Student: The target is N-(5'-phosphoribosyl)anthranilate isomerase from Debaryomycetaceae, an enzyme of tryptophan biosynthesis.

Its sequence is: MKIVKICGIKTVDAATVAIDNGANLLGCILVPNRARTIDHEVAKEIAQLVKRERKPIKLTATTPTEHFEQVSQWIIENGPFLVGVFRNQPKEEVFRIARELGLDFIQLHGLEDKLLFVNDEFGIIPRYVVPDEIDLLKQQSESLMQCVSLPLLDSEAGGEGKLIDWSYIEKLPTRAILAGGLTPENIPVFDNILGYDVSGGVETNGIKDSSKIINFINRGHHQSS

The starting binder is a nanobody: EVQLVESGGGLVQPGGSLRLSCAASGFTFSYRGMSWVRQAPGKGLEWIGRISSNGDTDYNPSLESLVTISRDNSKNTLYLQMNSLRAEDTATYYCARRDLFIRDPGLEALDYWGQGTTVTVSS

Where does it sit?

Tutor: On a site made mostly of loops, where the target's hydrophobic Trp74, Phe81, Phe105, Phe122 and Val148 lie among acidic Asp104, Asp120 and Glu121 and basic Arg54 and Arg99. Numbering is sequential along each chain, not by an antibody scheme. Structures and outcomes alike are computed rather than measured, with each effect taken from comparing modelled interfaces.

Student: With the start as the baseline, how does the first round, p.Asn54Tyr + p.Phe101Val, fare?

Tutor: Predicted affinity is far lower. In the baseline, the binder's Asn54 in CDR2 rests against target Phe95. Its Phe101 in CDR3 nestles into the hydrophobic cluster and shares a backbone hydrogen bond with target Asp120. Valine is probably too small to fill that space, but the variant cannot be placed reliably, so its contacts are unknown.

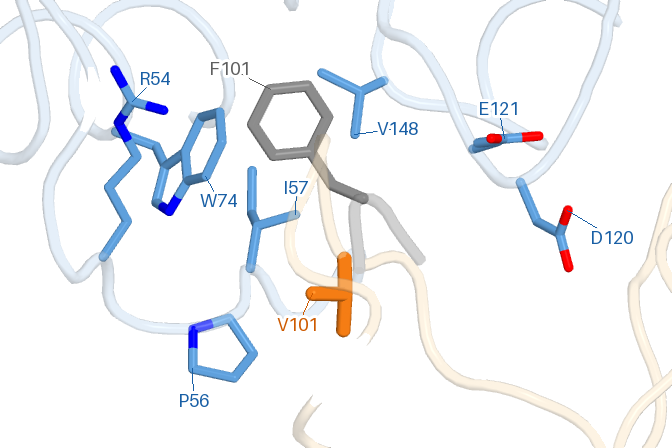
The p.Phe101Val change, old side chain gray and new orange, with target residues including Arg54, Trp74 and Val148 in blue. Dashes in these pictures mark polar contacts in a single prediction; the text counts only contacts that most of the models share.

Student: What about p.Gly33Asn + p.Phe101Val?

Tutor: It scores far below the baseline. The backbone of Gly33 in CDR1 hydrogen bonds to target Asp120, and a side chain might crowd it. No dependable pose emerges, and losing the phenyl ring could be enough by itself.

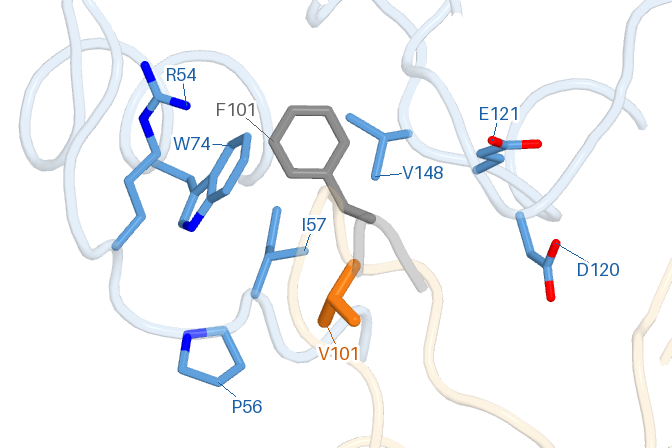
The p.Phe101Val change with target Pro56, Trp74 and Asp120.

Student: And p.Phe101Arg + p.Asp111Ala?

Tutor: This is predicted to diminish binding sharply. Asp111 in CDR3 only grazes target Lys58, so suspicion falls on arginine, which brings charge to a largely hydrophobic spot. The new arrangement is uncertain.

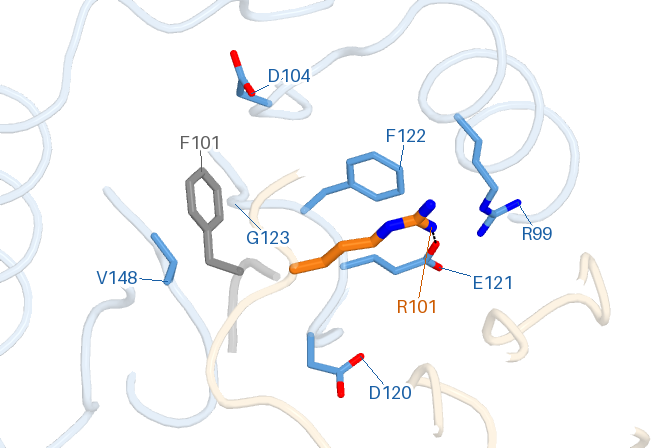
The p.Phe101Arg change with target Asp104, Phe122 and Val148.

Student: What does p.Tyr31Ile + p.Arg103Gln do?

Tutor: Predicted affinity is much lower. Tyr31 in CDR1 lies against target Val118 and Gln146, while Arg103 in CDR3 leans on target Arg54 and forms a salt bridge with Asp104. Neutral glutamine cannot keep that bridge, a plausible cost, though the variant has no trustworthy placement.

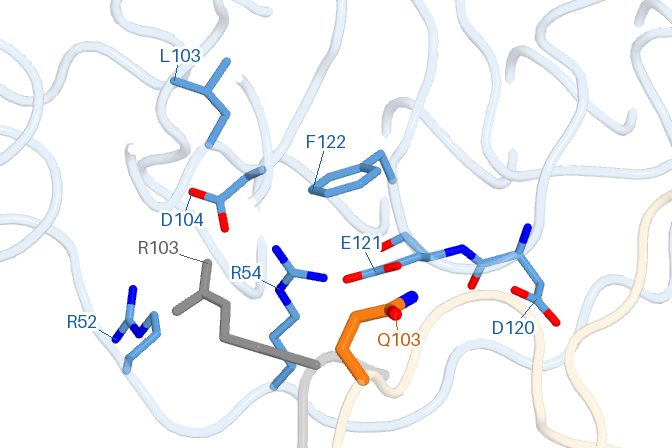
The p.Arg103Gln change, laid onto the baseline pose, with target Arg52, Arg54 and Asp104.

Student: How about p.Arg98Tyr + p.Arg103Trp?

Tutor: The pair scores far below the baseline. Arg98 in CDR3 just brushes target Asp120. Both changes trade positive charge for bulky rings near target aspartates, probably a poor match, although where the rings settle is unresolved.

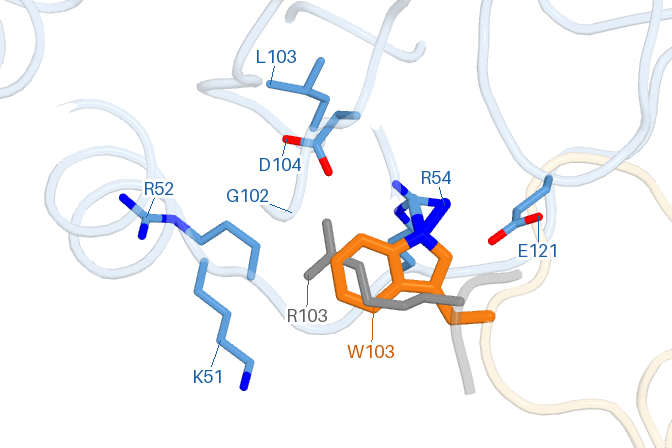
The p.Arg103Trp change with target Arg52, Arg54 and Asp104.

Student: And p.Asn54Met + p.Arg103Asp?

Tutor: It is predicted to diminish binding greatly. Aspartate might suit target Arg54, but it would repel Asp104, the former salt bridge partner. Without a credible pose, it is unclear whether methionine still reaches target Phe95.

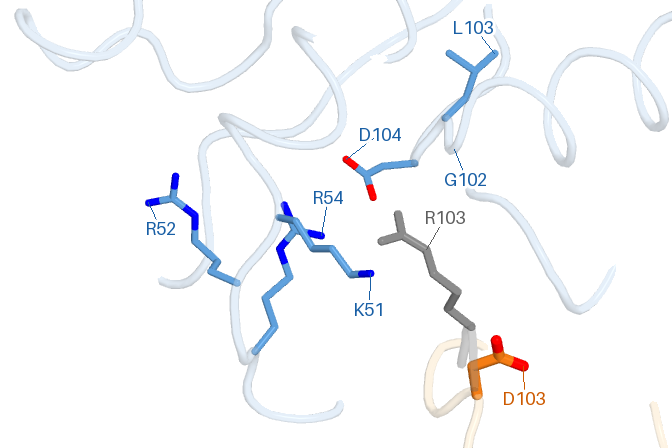
The p.Arg103Asp change with target Arg54, Leu103 and Asp104.

Student: What happens with p.Phe101Arg + p.Arg103Glu?

Tutor: Predicted affinity is far lower. The binder gives up both its ring in the hydrophobic cluster and its bridge to target Asp104. An arginine two positions earlier apparently cannot compensate, and the docking is uncertain.

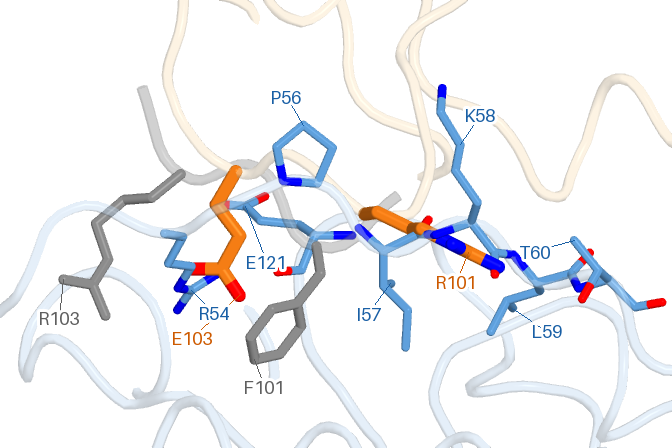
The p.Phe101Arg + p.Arg103Glu changes, laid onto the baseline pose, with target Arg54, Pro56 and Glu121.

Student: How does p.Asp56Glu + p.Phe101Ile compare?

Tutor: It scores far below the baseline. Asp56 in CDR2 forms a salt bridge with target Arg99, and glutamate preserves the charge. Branched isoleucine replacing a flat ring seems the likelier problem, though no firm pose confirms it.

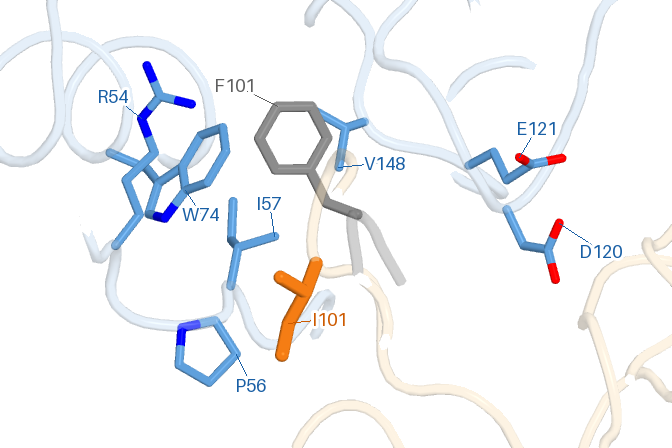
The p.Phe101Ile change with target Arg54, Trp74 and Val148.

Student: And p.Ser52Gly + p.Phe101Arg?

Tutor: Again, predicted affinity is much lower. Ser52 in CDR2 has only glancing contact with target Arg99 and Glu121. The variant's placement is unreliable; glycine may loosen the loop, but every round with Arg101 shares this outcome.

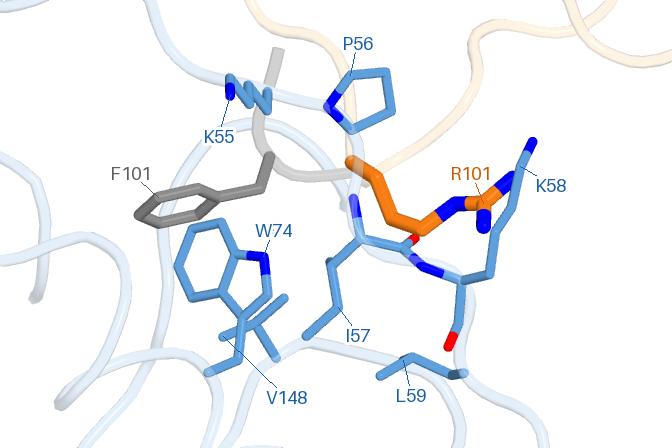
The p.Phe101Arg change, laid onto the baseline pose, with target Pro56, Trp74 and Val148.

Student: What about p.Asp56Pro + p.Phe101Leu?

Tutor: This is predicted to diminish binding, though less severely. Proline cannot form the bridge to target Arg99. Leucine may mimic phenylalanine better than the other replacements do, but with paired changes and an unsettled pose, that is tentative.

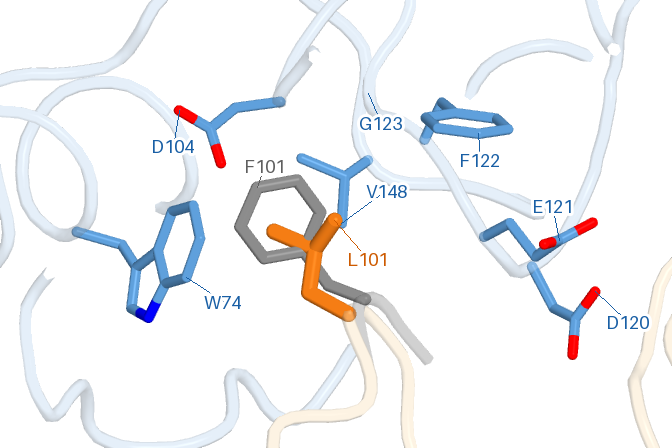
The p.Phe101Leu change with target Trp74, Phe122 and Val148.

Student: What comes of p.Tyr31Lys + p.Arg98Gln?

Tutor: It scores below the baseline, which is still the starting design. Lysine probably covers target Val118 less well than tyrosine, and glutamine removes a positive charge near target Asp120. The new contacts cannot be read with confidence.

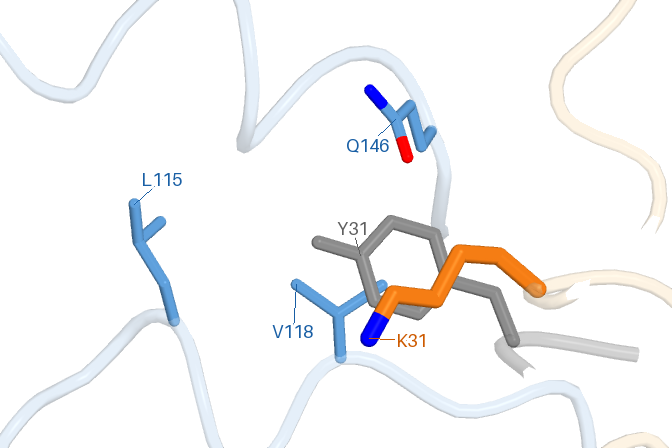
The p.Tyr31Lys change with target Leu115, Val118 and Gln146.

Student: And p.Tyr31Leu + p.Arg50Tyr?

Tutor: Predicted affinity is higher, and this becomes the baseline. Leu31 keeps the contacts with target Val118 and Gln146. Arg50 in CDR2 bridges to target Glu121 but sits near positive Arg99, whereas Tyr50 makes no lasting contact. Elsewhere, binder Thr28 gains a hydrogen bond to Gln146, while binder Asn54 and Asp56 lose their hold on Phe95 and Arg99. Relief of repulsion may contribute, but neither change is isolated.

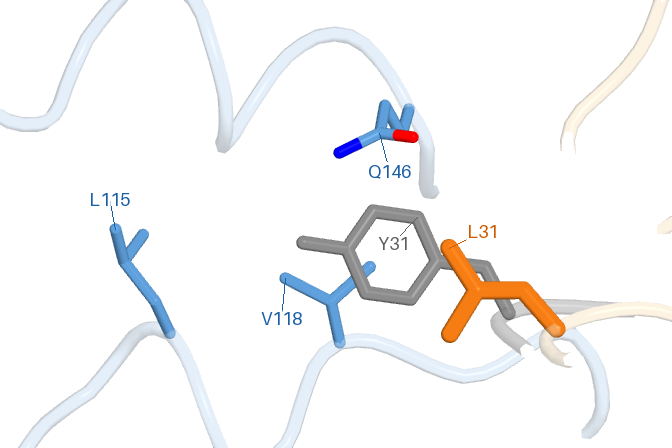
The p.Tyr31Leu change with target Leu115, Val118 and Gln146.

Student: How does p.Asn54Asp + p.Asp99Lys fare?

Tutor: It is predicted to boost binding, and both changes carry forward. In CDR3, Lys99 rests against target Pro56, just as Asp99 does. Binder position 54 exchanges a faint contact with target Arg99 for one with Lys91. These contacts do not explain the gain.

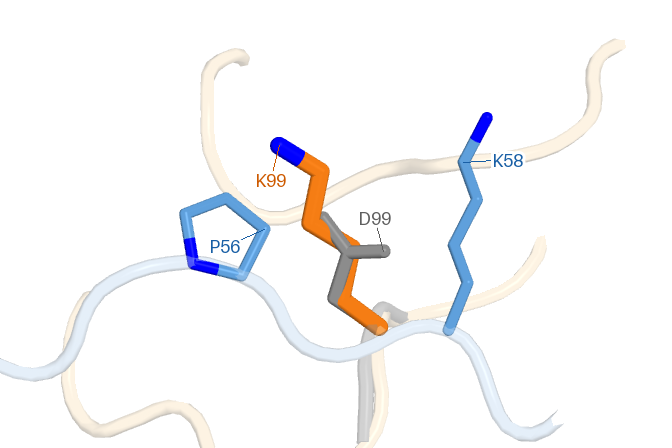
The p.Asp99Lys change with target Pro56 and Lys58.

Student: What about p.Leu31Thr + p.Ile102Leu?

Tutor: It scores about level with the baseline, so neither change is kept. Thr31 retains target Val118 and loses Gln146, but adds a backbone hydrogen bond with Asp120. In CDR3, Leu102 presses against target Arg54 and Pro56, where Ile102 merely skims the surface. Binder Ser52 and Asp54 also engage target Arg99, and Asp54 meets Phe95. Extra contacts need not raise predicted affinity.

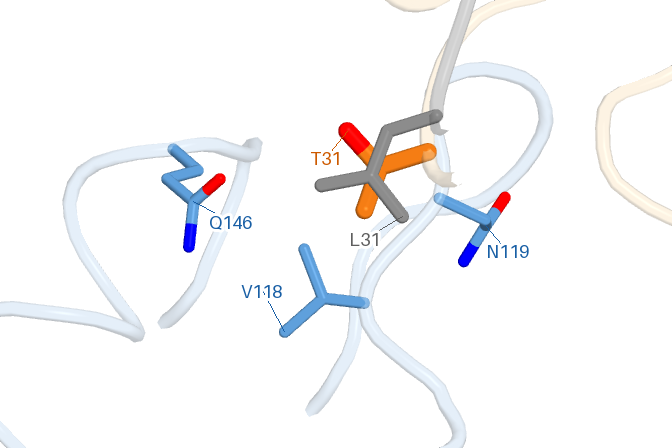
The p.Leu31Thr change with target Val118, Asn119 and Gln146.

Student: And p.Tyr50Arg + p.Ile102Asn?

Tutor: Predicted affinity is essentially unchanged, and the baseline stays. Neither residue at binder position 50 holds a steady contact, and Asn102 remains peripheral. Binder Arg103 shifts from target Arg54 toward Glu121 and Phe122, while binder Lys99 leaves Pro56. Arg50 returns without net cost, which cautions against crediting Tyr50 for the earlier gain.

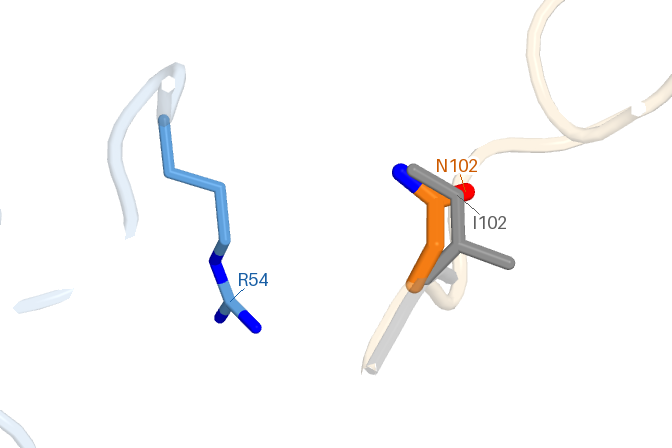
The p.Ile102Asn change with target Arg54.

Student: What does p.Leu31Tyr + p.Asp56Glu do?

Tutor: It scores above the baseline and replaces it. Tyr31 keeps target Val118 and Gln146 and adds a backbone hydrogen bond with Asp120. Glu56 reaches target Arg99, whereas the shorter Asp56 has no stable partner. Binder Asp54 now lies against Phe95 and bridges to Arg99, despite nearing negative Glu121. Either loop could account for the gain.

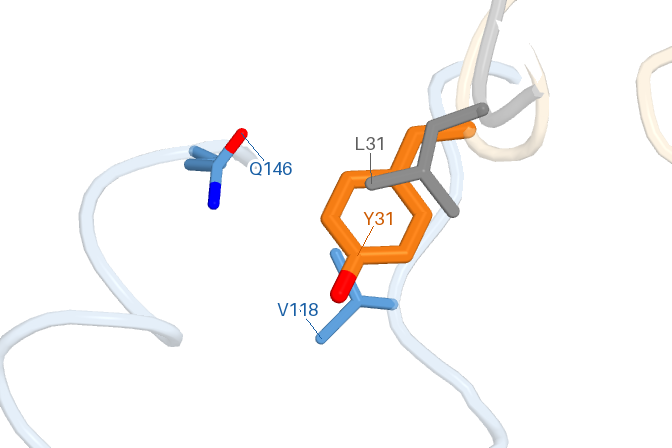
The p.Leu31Tyr change with target Val118 and Gln146.

Student: Which design is best overall?

Tutor: That one, which differs from the start by p.Arg50Tyr + p.Asn54Asp + p.Asp56Glu + p.Asp99Lys. Its predicted affinity is far higher than the start's, and its interface is modelled with moderate confidence.

Its sequence is: EVQLVESGGGLVQPGGSLRLSCAASGFTFSYRGMSWVRQAPGKGLEWIGYISSDGETDYNPSLESLVTISRDNSKNTLYLQMNSLRAEDTATYYCARRKLFIRDPGLEALDYWGQGTTVTVSS

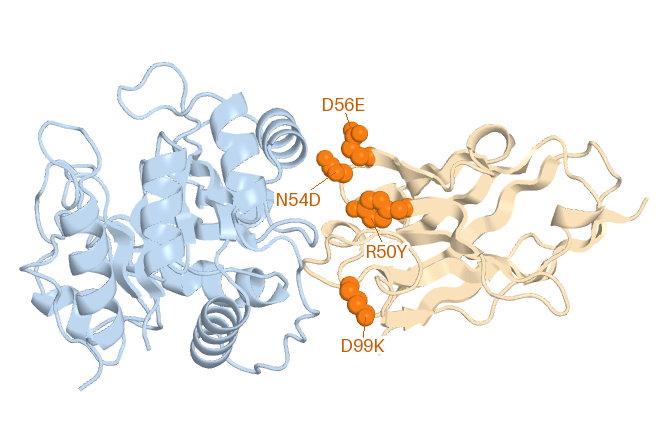
The whole final complex, target pale blue and binder pale orange, with side chains that differ from the start as orange spheres.

Student: So what does this target want from a binder?

Tutor: The predictions favor a CDR3 with Phe101 in the hydrophobic cluster, Leu100 against target Leu59, and positive Arg103 paired with target Asp104. Target Asp120 is a hub, held by a salt bridge from binder Arg32 and by the backbones of Tyr31, Gly33 and Phe101.

They also favor an uncharged side chain at binder position 31 against target Val118, and acidic ones at 54 and 56 near target Arg99, though all this rests on paired changes. Binder positions 50 and 102 appear tolerant. Lysine at 31 looks doubtful, and the main thing to avoid is replacing Phe101 or Arg103, since every variant that does so has lower predicted affinity.